# Designing a minibinder for a Vibrio MgtE domain

The target is the magnesium transporter MgtE N-terminal domain-containing protein from Vibrio parahaemolyticus.

Target sequence: MMIDSSQLQINRKVPHLLAEIIKAIESTEDLSFLKDYQEAQIANILESVNIAYRKRVIEAVPPEKYWTVLNLLRYDTAKHIHQSLNKELQHERLAYITDSELIIFADFLPTEFVDEYLIDQSEESVAHIQQALSYEITKWGDMPSRIF

Starting binder: SAAHENETPEERRRRRARNQEIARRFGKNLDILQRVAEWAAARYGGEAEEILARVKDVKRRLAELRKPPDIDADVFDQLVDEALELLELLSKV

Every structure and binding outcome described here is computed, not measured.

## Trial 1

What happens when the binder's arginine 25 is mutated to threonine, alanine 73 to aspartate and phenylalanine 76 to leucine?

Result: Predicted binding is greatly reduced. Thr25 keeps the target's Trp140 but loses Tyr75, Leu76 loses Trp140, and position 73 shifts from target Phe148 to Arg146. Binder His4 and Asn19 also lose hydrogen bonds to the target's backbone. Weaker aromatic packing may contribute, but no single mutation can be blamed.

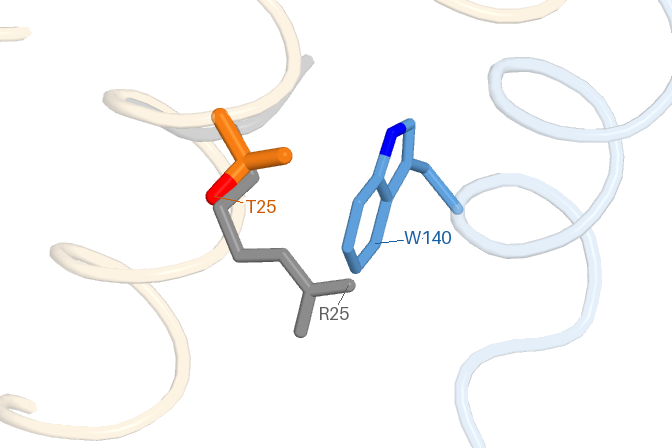
Arginine 25 to threonine beside target Trp140, with the old side chain gray, the new one orange and the target blue. Throughout, dashed lines are the polar contacts of just the one model drawn; only those that persist from model to model count as bonds in the text.

## Trial 2

How does arginine 43 to lysine, in the binder's first helix, fare?

Result: Predicted binding is essentially unchanged, so the starting design remains the baseline. Arg43 has no steady contact, whereas Lys43 forms a salt bridge with target Glu123. Another appears between binder Asp77 and target Arg146, yet the pair brings no clear benefit.

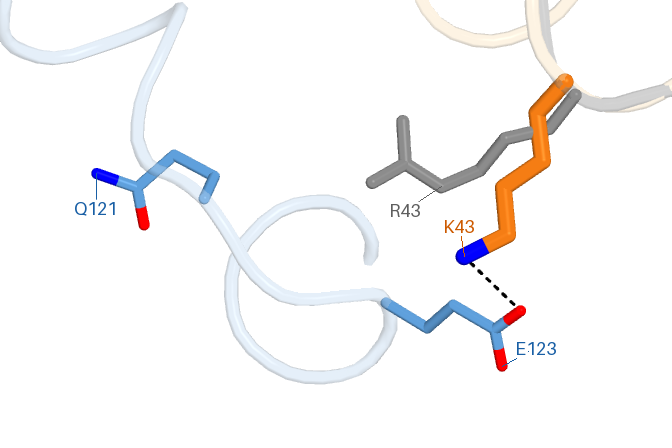
Arginine 43 to lysine, with target Gln121 and Glu123.

## Trial 3

What about isoleucine 22 to lysine, phenylalanine 76 to leucine and serine 91 to aspartate?

Result: The variant is far inferior by the score and cannot be placed reliably on the target. In the baseline, Ile22 and Phe76 both rest against target Trp140, Ile22 also meets Met143, and Ser91 only grazes Gln130. Both trials containing Leu76 fare badly, which casts suspicion on it, though neither isolates it.

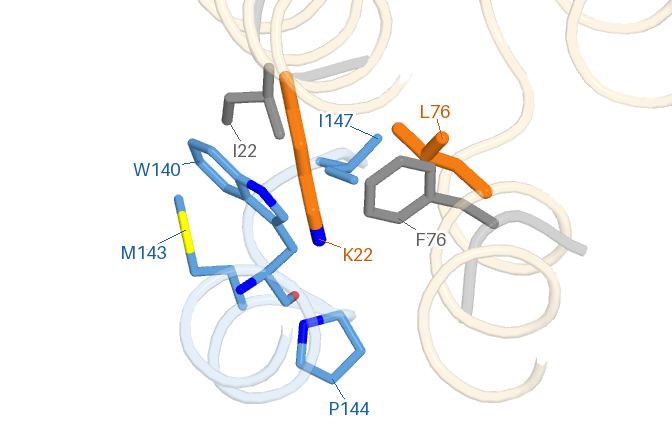
Isoleucine 22 to lysine and phenylalanine 76 to leucine, overlaid on the baseline pose with target Trp140, Met143, Pro144 and Ile147.

## Trial 4

What does histidine 4 to tyrosine do in the binder's opening loop?

Result: The score is about level. Tyr4 keeps the hydrogen bond to the backbone of target Phe148 and adds packing against that residue, apparently to little effect.

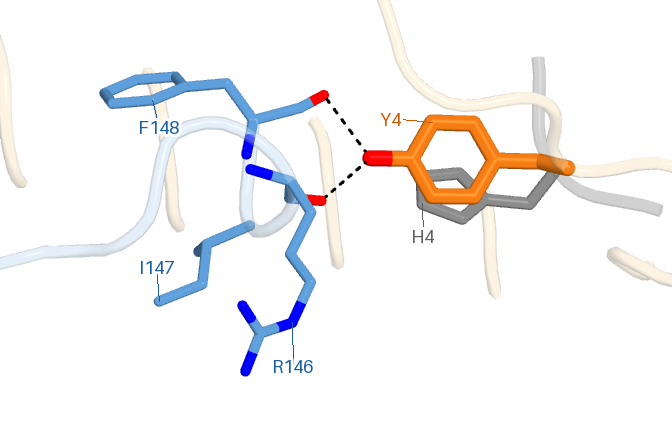
Histidine 4 to tyrosine, with target Arg146, Ile147 and Phe148.

## Trial 5

How does the first helix respond to tyrosine 44 to leucine?

Result: Predicted binding holds steady. Leucine cannot reproduce the tyrosine's hydrogen bond to target Glu123 and makes no lasting contact, so that bond seems dispensable.

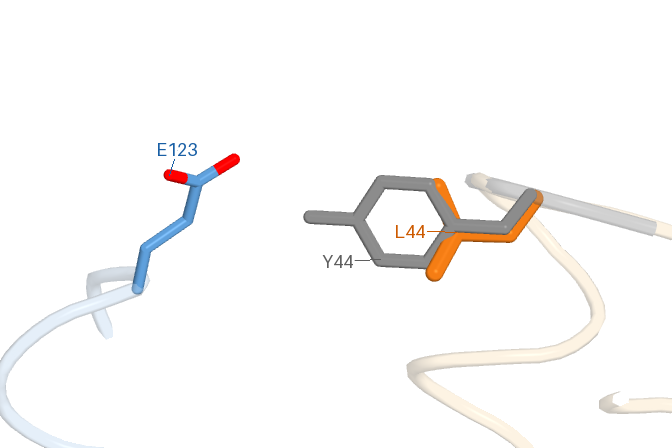
Tyrosine 44 to leucine, with target Glu123.

## Trial 6

What follows from arginine 24 to phenylalanine?

Result: Predicted binding is reduced. Arg24 forms a salt bridge with target Asp107, despite lying near the like-charged Lys79. Phe24 gives up both and leans on target Tyr75, while binder Leu84 loses target Ser134. The salt bridge is probably worth more than the new aromatic contact.

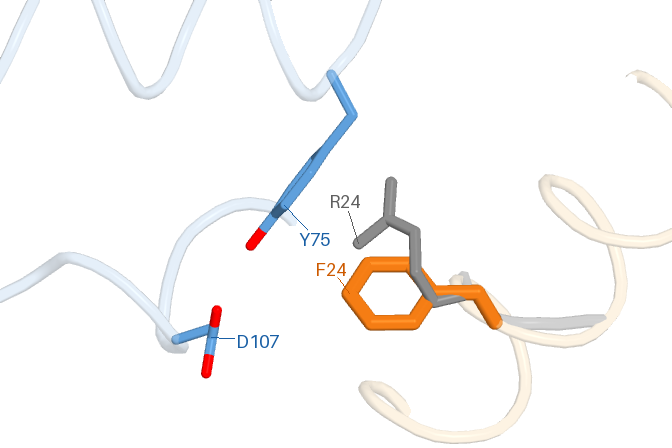
Arginine 24 to phenylalanine, with target Tyr75 and Asp107.

## Trial 7

What is the effect of leucine 87 to valine in the third helix?

Result: This design roughly ties with the baseline. The shorter valine retains target Gln130 but loses Leu133 and Ser134. Binder Val80 and Leu84 pick up target Ile137 and Thr138 respectively, perhaps compensating.

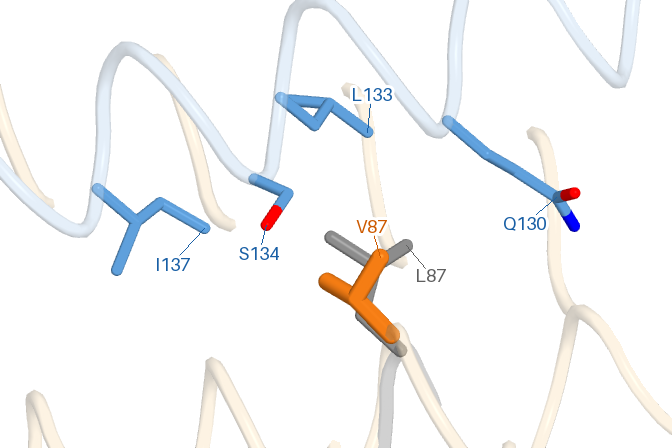
Leucine 87 to valine, with target Gln130, Leu133, Ser134 and Ile137.

## Trial 8

How do asparagine 19 to aspartate, phenylalanine 26 to tryptophan and arginine 35 to isoleucine fare together?

Result: Predicted binding is sharply reduced, and no dependable pose emerges. In the baseline, Asn19 hydrogen-bonds to the backbone of target Ile147, Phe26 lies against Ile137 and Trp140, and Arg35 pairs with Asp115 while touching Leu118. Added charge, crowding or the loss of that salt bridge could each be responsible.

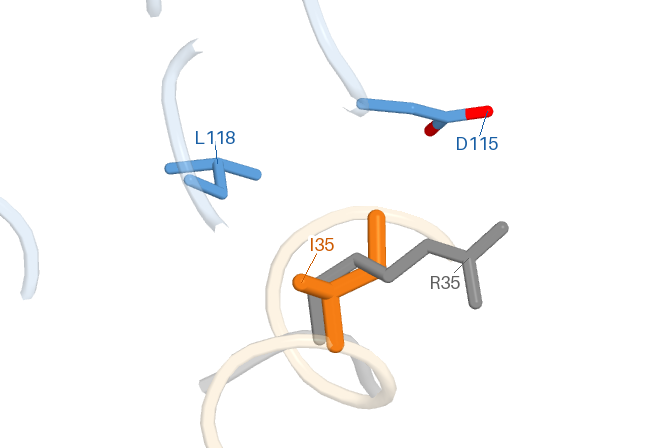
Arginine 35 to isoleucine, overlaid on the baseline pose with target Asp115 and Leu118.

## Trial 9

What comes of leucine 33 to valine, aspartate 77 to threonine and leucine 84 to alanine?

Result: There is little change in predicted binding. Val33 still meets target Leu133, and position 77 has no steady contact either way. Ala84 loses target Ser134 and only brushes Ile137, suggesting that bulk is optional there.

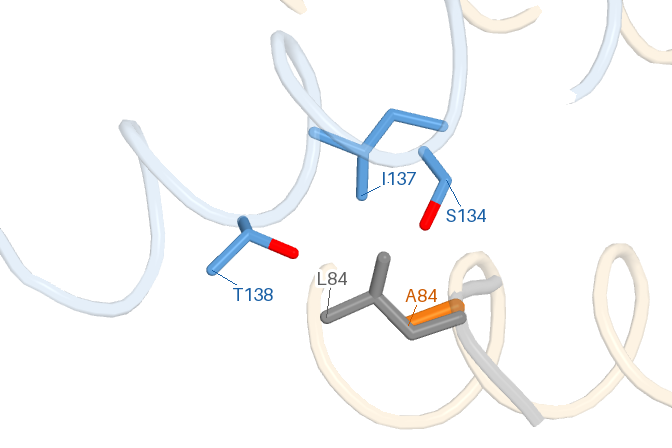
Leucine 84 to alanine, with target Ser134, Ile137 and Thr138.

## Trial 10

Does aspartate 74 to asparagine matter?

Result: By the score, hardly at all. Neither side chain consistently touches the target, which probably explains why removing this third-helix charge is neutral.

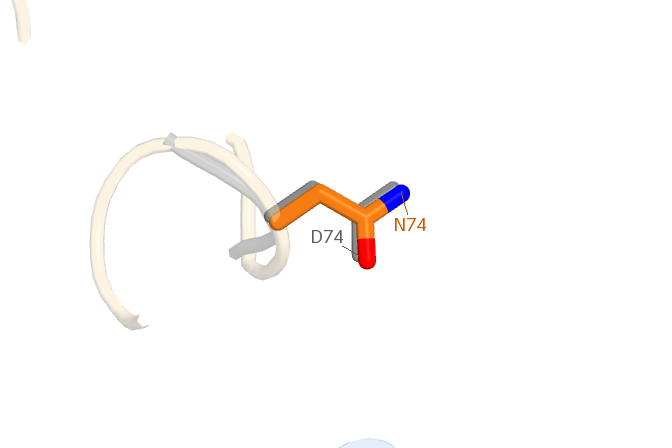
Aspartate 74 to asparagine, with no target residue near enough to draw.

## Trial 11

What happens with isoleucine 32 to threonine?

Result: The mutant is inferior by the score. Ile32 sits in a hydrophobic patch formed by target Ile103, Val114 and Leu133, and the smaller, polar threonine keeps only Leu133. Binder Asn19 also loses its hydrogen bond to target Ile147. The patch appears to need a larger nonpolar side chain.

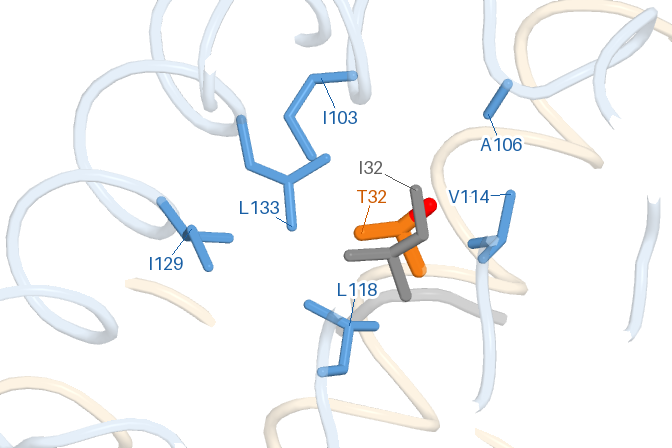
Isoleucine 32 to threonine, with target Ile103, Ala106, Val114, Leu118, Ile129 and Leu133.

## Trial 12

What about arginine 15 to lysine, isoleucine 22 to aspartate and leucine 90 to serine?

Result: Predicted binding is about unchanged. Positions 15 and 90 go from glancing contacts to packing on target Ile147 and hydrogen-bonding to Gln130, respectively. Asp22 keeps target Trp140 but loses Met143, which binder Asn19 and Phe76 now touch, and binder His4 loses its hydrogen bond. Gains may offset losses, but position 22 evidently can carry a charge in this combination.

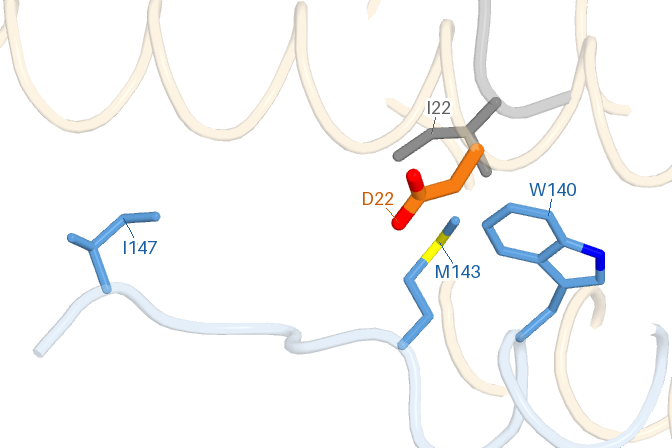
Isoleucine 22 to aspartate, with target Trp140, Met143 and Ile147.

## Trial 13

How does the first helix fare with glutamine 34 to glutamate, valine 36 to leucine and tryptophan 39 to arginine?

Result: Predicted binding is improved, and this design becomes the baseline. Like the tryptophan, Arg39 hydrogen-bonds to the backbone of target Gln121 and rests on Val126, but it turns packing against Glu123 into a salt bridge. Position 36 moves from target Gln130 to the nonpolar Ile129, while position 34 still has no steady contact. Better matching of charge and of hydrophobic surface are both plausible causes, and this trial cannot separate them.

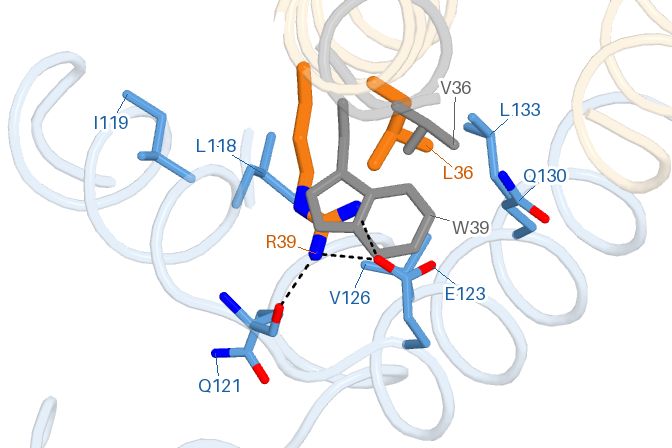
Tryptophan 39 to arginine and valine 36 to leucine, with target Leu118, Ile119, Gln121, Glu123, Val126, Gln130 and Leu133.

## Trial 14

What does arginine 43 to lysine do on this baseline?

Result: Again, predicted binding is unchanged. Arg43 skims target Ile119 and Glu123, whereas Lys43 forms a salt bridge with Glu123. Binder Asn19 loses its hydrogen bond to target Ile147. As in trial 2, this salt bridge yields no net gain.

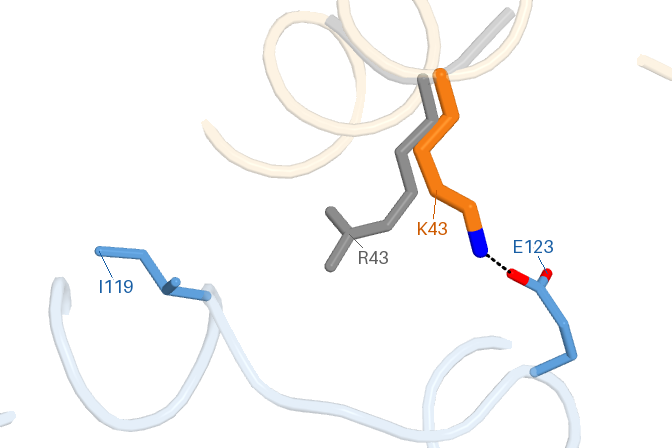
Arginine 43 to lysine, with target Ile119 and Glu123.

## Trial 15

What is the effect of asparagine 29 to glutamine?

Result: The mutant is superior by the score and is carried forward as the baseline. Gln29 preserves the hydrogen bond to target Trp140 and the packing on Leu133 and Ile137. One carbon longer, it also reaches target Ile103 and hydrogen-bonds to its backbone, a likely source of the gain. Nearby, binder Arg24 and Arg25 gain packing on target Asp107, and binder Lys28 on Ala106.

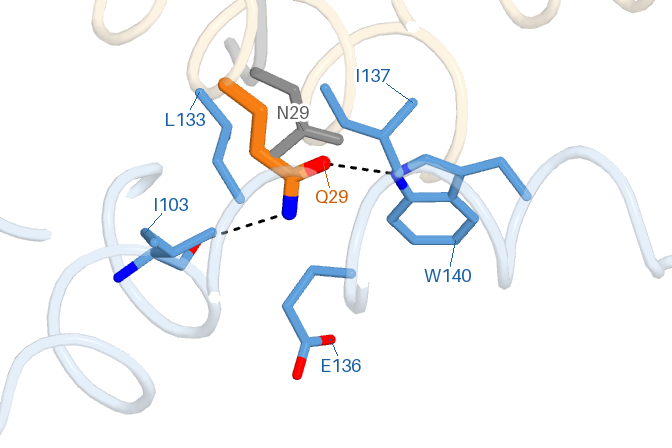
Asparagine 29 to glutamine, with target Ile103, Leu133, Glu136, Ile137 and Trp140.

## Trial 16

What follows from arginine 25 to glutamine?

Result: Predicted binding is reduced. Gln25 keeps target Tyr75 and Trp140 but loses Asp107, which now lies near the binder's like-charged Glu21. Binder Gln29 and His4 also lose their hydrogen bonds to the target's backbone. Arginine's length and charge probably suit this partly aromatic, partly acidic site, consistent with trial 1.

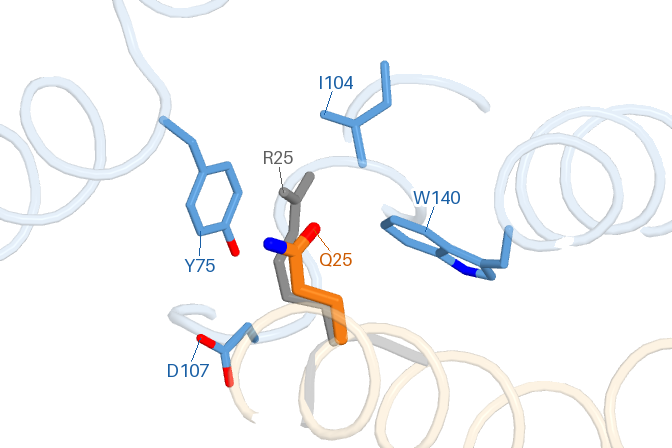
Arginine 25 to glutamine, with target Tyr75, Ile104, Asp107 and Trp140.

## The final design

The best design comes from trial 15 and is far superior to the start by the score, with a confidently predicted interface. It carries asparagine 29 to glutamine, glutamine 34 to glutamate, valine 36 to leucine and tryptophan 39 to arginine.

Final binder: SAAHENETPEERRRRRARNQEIARRFGKQLDILERLAERAAARYGGEAEEILARVKDVKRRLAELRKPPDIDADVFDQLVDEALELLELLSKV

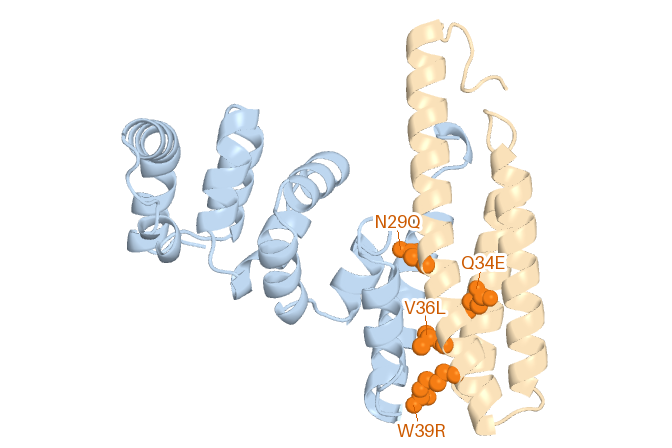
The final complex, with the target pale blue, the binder pale orange and the mutated side chains as orange spheres.

## What this target wants

The predictions favor a binder whose first helix carries most of the interface. Single mutations support glutamine at position 29, linking target Ile103 and Trp140, and nonpolar isoleucine at 32, against target Ile103 and Val114. They also support arginines at 24 and 25, beside target Asp107.

Evidence from combined mutations is less direct. It favors Arg39 facing target Glu123, together with Leu36 and Glu34. It also suggests keeping binder Phe26 and Phe76 against target Trp140, and binder Arg35 paired with target Asp115.

Binder positions 4, 33, 43, 44, 74, 77, 84 and 87 tolerate the substitutions tried, and extra contacts from 4 or 43 bring no predicted advantage. The changes to avoid are a small polar residue at 32, removal of the positive charge at 24 or 25, and, more tentatively, leucine at 76.